Scientist: The target is a YCII-related domain-containing protein from Pseudomonadota: MFVVLLTYTKPMDAVEAVRGIHREFLDRLYQQDILLASGPQIPKTGGVLIARGGRSKDELMDILREDPFYIQDMATYNIIEFDPVKHHAAIKDLL

The starting binder is a nanobody, numbered sequentially along its chain: DVQLQASGGGSVQAGGSLRLSCVASQNIENILLLGWYRQVPGSQRERVALIYNTSTAYAGSVEGRFTISRDNAKNSIYLQMNNLKPEDSAVYYCRAHKKGDYWGQGTQVTVSS

A model of the two together, with the target as the first chain:
Amino acid sequence: MFVVLLTYTKPMDAVEAVRGIHREFLDRLYQQDILLASGPQIPKTGGVLIARGGRSKDELMDILREDPFYIQDMATYNIIEFDPVKHHAAIKDLL
Amino acid sequence: DVQLQASGGGSVQAGGSLRLSCVASQNIENILLLGWYRQVPGSQRERVALIYNTSTAYAGSVEGRFTISRDNAKNSIYLQMNNLKPEDSAVYYCRAHKKGDYWGQGTQVTVSS
């Protein structure tokens, strides 16, 4: 599985202008069964994506390079791959 | 490779309208991110309008005055520019993103007071 940490590199008014098209990019990833969850950090200094396994970190980064936030230089991306050796039974088939 | 041909620039008085066109050399139906940018001499290109699939984003300075659209049947991207101001004077470039970036050659817009 992957945790993707987005850190904003532009002021919030610039990020907000692109957020609508970023959300449509994320919707496409949900439709492809790539993402499990996503949302803003608290406090709102960036975002978090939770992605399913089955791809390499490099393959995931190639997908994320098509994100409008990436293309418009709105955030940096840190991809953390982990092995979900312990997980809630309800998500067993989503891993 | 995508080749883009921009047109529709010209001179107009403040308050006027122009419609920019950008024709692609291939089918744009599967190109998700398209846009218009502008540049004045000595400055970096700035985003004017983007379309990602069906969603749009605008620079704050043009919101409510400019409208980006696409016509997949004509392989074309448009920028309708209304209520033009002298500060809108620039070279306007269309952009298509498909694994990499493809840019039109630019079209000059000049708005006189």

Where does it sit?

Colleague: On a mostly helical site spanning target residues A17 to R28 and R65 to M74, using its three CDR loops and some framework. All structures and outcomes here are computed, and none has been measured. Each mutant is compared with the template, the best design so far, and every change is in the binder.

Scientist: Does Y52→F/H97→N retain, exceed or fall short of the template's binding?

Colleague: It is predicted to fall far short, with no reliable pose. In the template, CDR2's Y52 lies against target I21, E24, F25, R28 and P68, while CDR3's H97 hydrogen-bonds to E66 and touches I71. Phenylalanine keeps the ring, so losing the histidine may matter more.

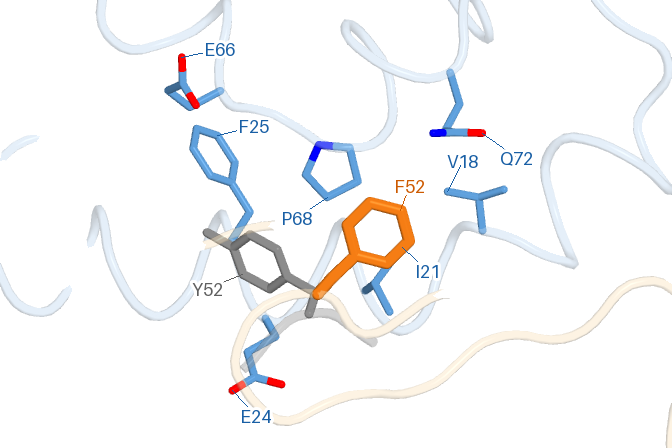
Y52→F overlaid on the template's pose near target I21, E24, F25 and P68, with the old side chain gray, the new orange and the target blue. These views use one predicted model apiece and draw its polar contacts as dashes; the description keeps to bonds found in a majority of the models.

Scientist: Does N30→S/A57→S undermine what the template does well?

Colleague: No, it keeps pace in the predictions. CDR1's position 30 makes no lasting contact either way. In CDR2, S57 keeps alanine's contact with target I21 and adds a hydrogen bond to the A17 backbone, without evident benefit. The template stays.

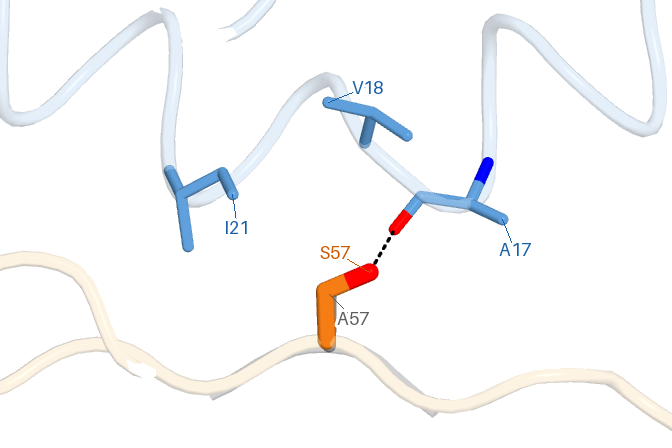
A57→S beside target A17, V18 and I21.

Scientist: Would you expect Y52→I/N53→H/S55→Q to loosen the hold?

Colleague: Yes, greatly, and no convincing pose emerges. It replaces the broad ring at 52 along with N53 and S55, two CDR2 residues that hydrogen-bond to target E24. Any of these losses could be responsible.

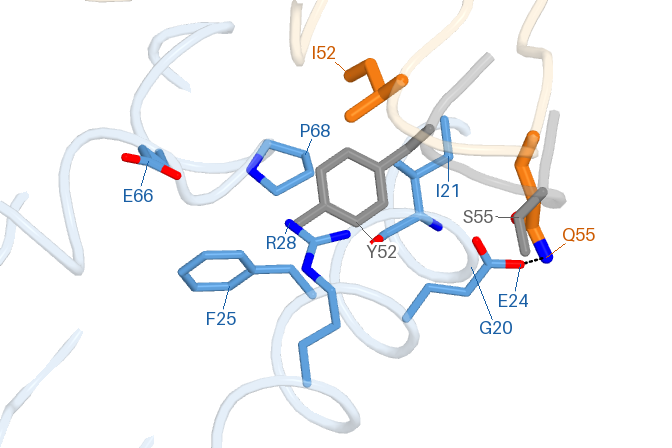
Y52→I and S55→Q near target I21, E24, F25 and R28.

Scientist: How does T54→H/K99→W compare?

Colleague: Its predicted binding falls far short. CDR2's T54 hydrogen-bonds to target E24, and CDR3's K99 only grazes E66. The new rings may fit poorly, but there is no dependable pose to show it.

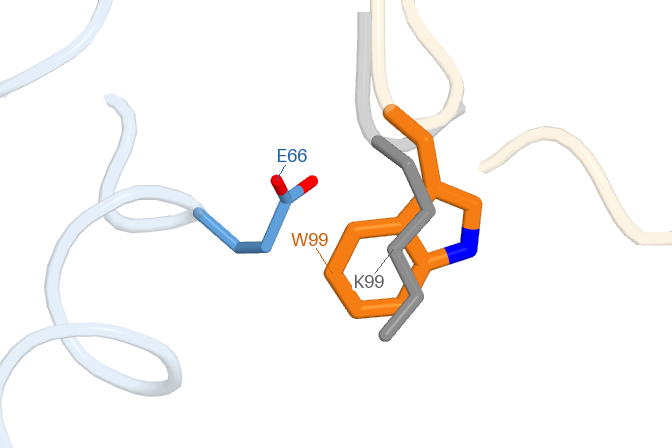
K99→W beside target E66.

Scientist: Does N53→F/Y58→A weaken the interface?

Colleague: Yes, it is predicted to, and its placement is uncertain. Phenylalanine cannot make N53's hydrogen bond to target E24. CDR2's Y58 only brushes A17, though it might support the binder's own structure. Their effects cannot be separated.

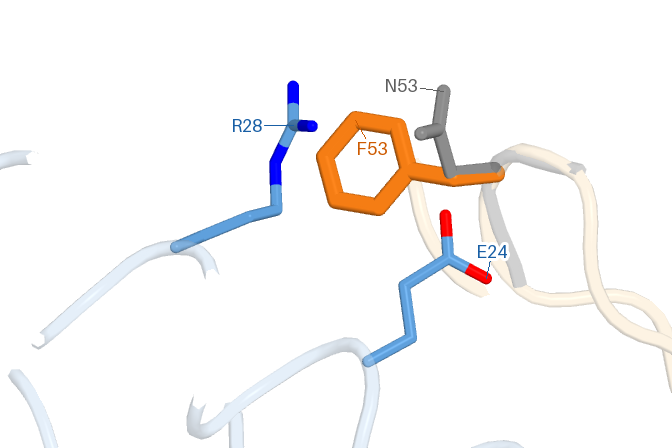
N53→F near target E24 and R28.

Scientist: Would L50→V/S55→Y loosen the grip?

Colleague: Yes, sharply, in a prediction that settles on no pose. CDR2's L50 rests on target I21 and Q72, which valine may be too short to reach. Tyrosine may crowd the spot where little S55 meets I21 and E24.

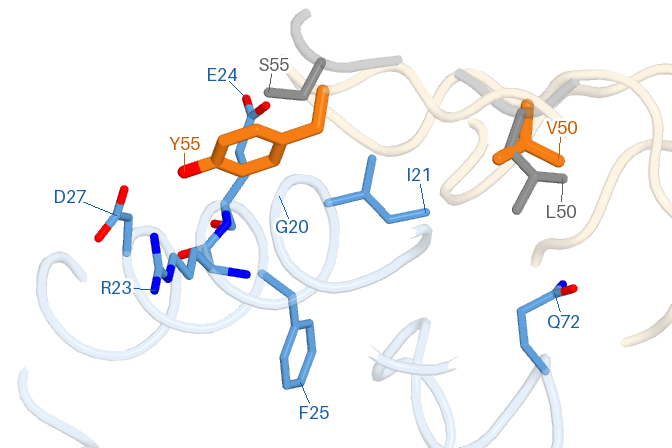
L50→V/S55→Y overlaid on the template's pose near target I21, E24 and Q72.

Scientist: Where does L50→E/N53→K/T54→H stand against the template?

Colleague: Far below it in predicted binding, without a trustworthy pose. It replaces two hydrogen-bond partners of target E24 and puts a charge where leucine covers I21. Burying glutamate against a hydrocarbon side chain is usually costly.

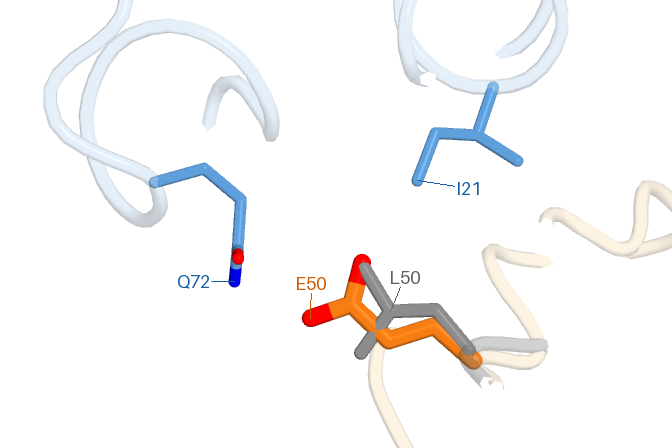
L50→E overlaid on the template's pose beside target I21 and Q72.

Scientist: Does L32→G/K99→A undermine the template?

Colleague: No, it builds on it in the predictions and becomes the template. CDR1's position 32 gives up its packing against target R28, while A99 makes a backbone hydrogen bond to E66. Binder L33 gains contact with P68 and Y52 bonds to R28, although H97 loses its bond to E66. Smaller side chains may let the loops settle differently.

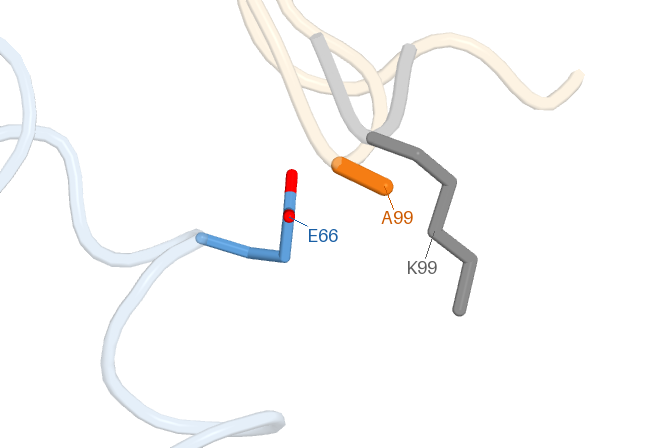
K99→A beside target E66.

Scientist: Do you expect Y52→F/S55→A to loosen the hold?

Colleague: No, I expect it to tighten, and this becomes the template. F52 keeps all of tyrosine's packing but loses the bond to target R28. A55 still touches I21 and E24, without serine's bonds to E24. Shedding hydroxyls may help, since burying polar groups costs them their contacts with water.

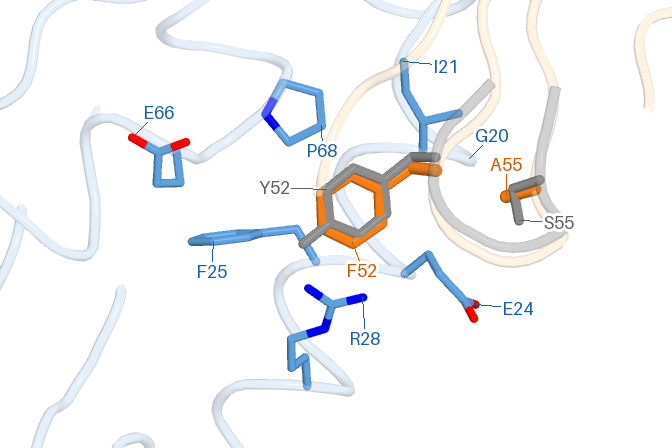
Y52→F/S55→A near target I21, E24, F25, R28 and P68.

Scientist: Does G32→N/A57→Q match the template's binding?

Colleague: It is predicted to fall well short, with no credible pose. G32 hardly reaches target R28, while A57 nestles against V18 and I21. Serine was tolerated at 57, so glutamine may be too large, or the loop may now need glycine at 32.

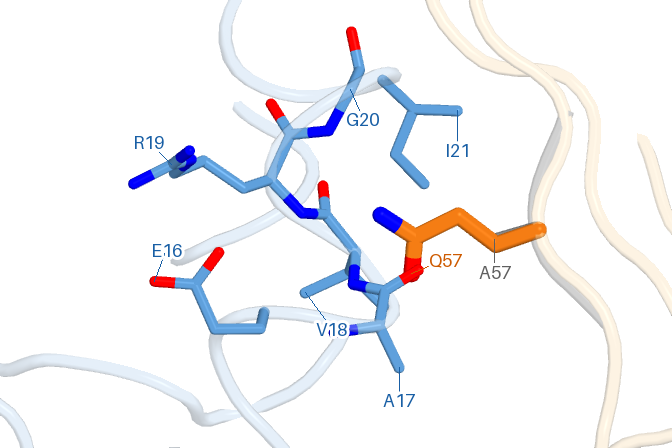
A57→Q overlaid on the template's pose near target A17, V18 and I21.

Scientist: Does A55→P/A99→P compromise the fit?

Colleague: Yes, severely, according to a prediction that cannot place it reliably. A55 sits against target I21 and E24, and A99's backbone bonds to E66. Proline restricts the backbone and lacks an amide hydrogen, which could disrupt either loop.

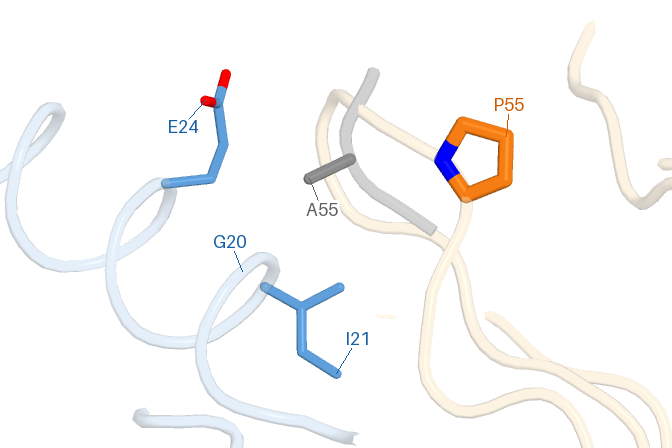
A55→P overlaid on the template's pose near target G20, I21 and E24.

Scientist: Would F52→Y/A99→K relax the hold?

Colleague: No, the predicted hold is about unchanged, and the template stays. Either ring covers the same target residues, and lysine keeps the backbone bond to E66. Since this reverses one change from each earlier gain, L32→G and S55→A may have been the more useful ones.

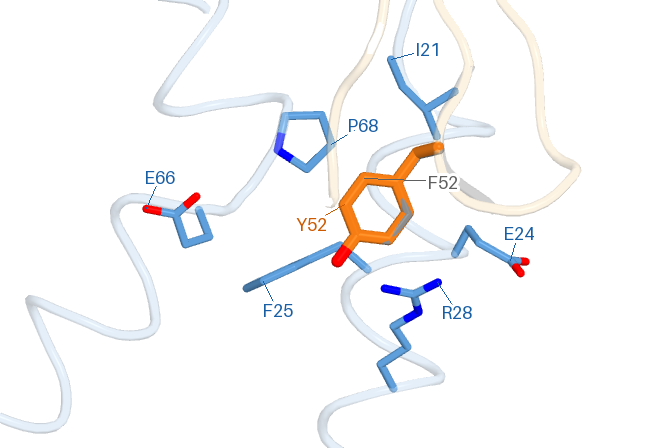
F52→Y amid target I21, E24, F25, R28 and P68.

Scientist: Does A55→N/H97→W exceed, match or trail the template?

Colleague: It trails by far in the predictions, and its pose is unresolved. Both changes enlarge residues already touching the target, A55 at I21 and E24 and H97 at I71, so crowding is plausible.

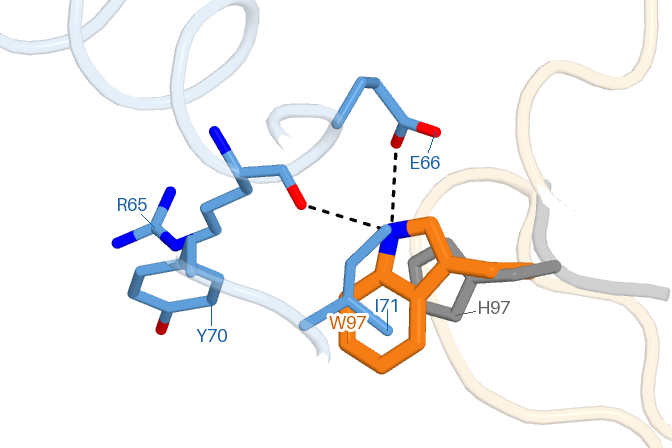
H97→W near target R65, E66 and I71.

Scientist: Does N53→Q/R95→A erode what the template offers?

Colleague: Yes, predicted binding is weaker. Q53 touches target E24 without asparagine's hydrogen bond, and CDR3's position 95 loses its faint contact with I71 and Q72. Binder T54 and A55 gain bonds to E24, while A99 loses its bond to E66. The new bonds apparently do not compensate.

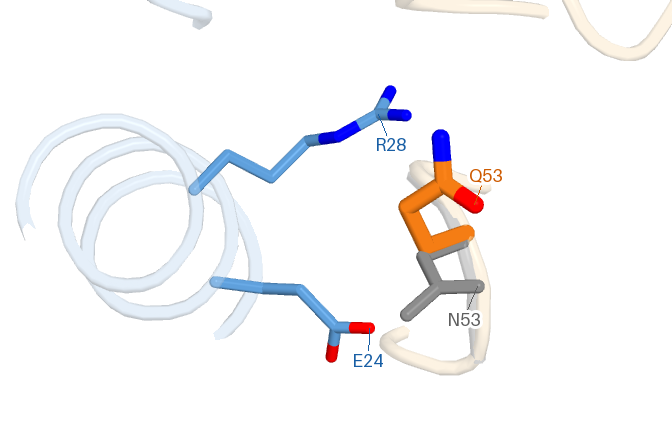
N53→Q near target E24 and R28.

Scientist: Should L33→H/T56→M slacken the grip?

Colleague: Yes, a large loss is expected, with no firm pose. CDR1's L33 lies against target P68, I71 and Q72, a largely nonpolar patch that may suit histidine poorly. CDR2's T56 only skims I21, but its change could contribute too.

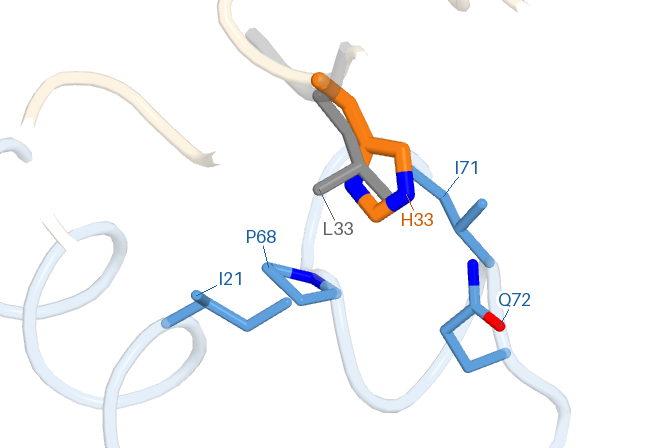
L33→H near target P68, I71 and Q72.

Scientist: How does N53→F/T54→K measure up?

Colleague: It exceeds the template in predicted binding and replaces it. F53 trades the bond to target E24 for packing against R28, while K54 lies against E24, which threonine only grazed. Binder L33 loses contact with P68, and F52 with R28. Aromatic rings suit arginine, and lysine complements glutamate's charge. N53→F fared worse alongside Y58→A on the starting design, so its context seems to matter.

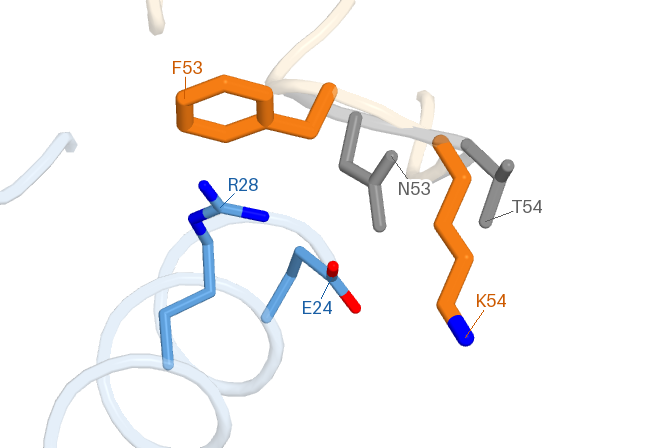
N53→F/T54→K beside target E24 and R28.

Scientist: Does E29→L/R95→K/A99→G undermine the template?

Colleague: No, it is predicted to improve on it, and it is carried forward. CDR1's position 29 stays clear of the target, K95 brushes Q72 where arginine also brushed I71, and position 99 grazes E66 before and after. These contacts do not explain the gain.

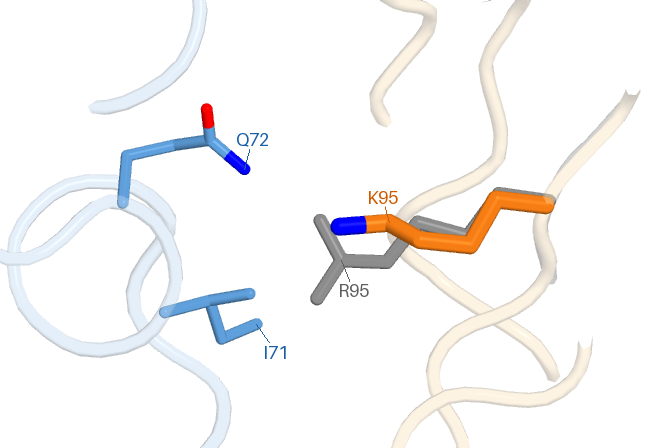
R95→K near target I71 and Q72.

Scientist: Which design is best overall?

Colleague: That last mutant, with a confidently modelled interface and predicted binding far better than at the start: DVQLQASGGGSVQAGGSLRLSCVASQNILNIGLLGWYRQVPGSQRERVALIFFKATAYAGSVEGRFTISRDNAKNSIYLQMNNLKPEDSAVYYCKAHKGGDYWGQGTQVTVSS

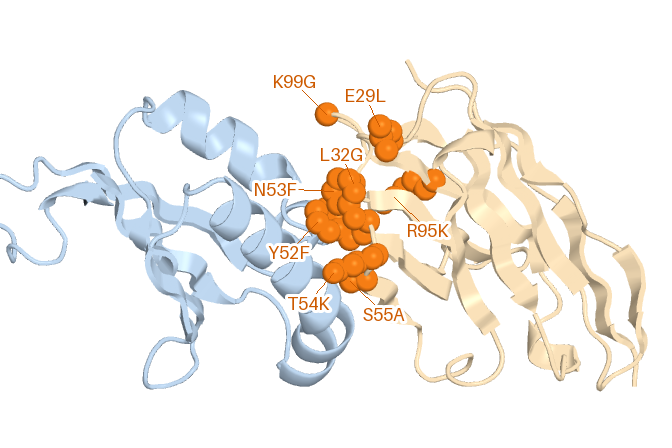
The final complex, with the target pale blue, the binder pale orange and side chains that differ from the start as orange spheres.

Scientist: What does this target want from a binder?

Colleague: The predictions favor nonpolar cover for target I21, F25, P68 and I71. That means phenylalanine or tyrosine at binder position 52, leucines at 33 and 50, small residues at 55 and 57, and histidine at 97. They also favor F53 against target R28 together with K54 against E24, and glycine at binder position 32. Framework Y37 and R47 supply hydrogen bonds to target Q72.

They disfavor bulk at 55 and 57, polar replacements for those leucines, replacing H97, and prolines at 55 and 99. Because the changes came in groups, each of these warnings is an inference. Overall, close fit seems to matter more here than extra hydrogen bonds.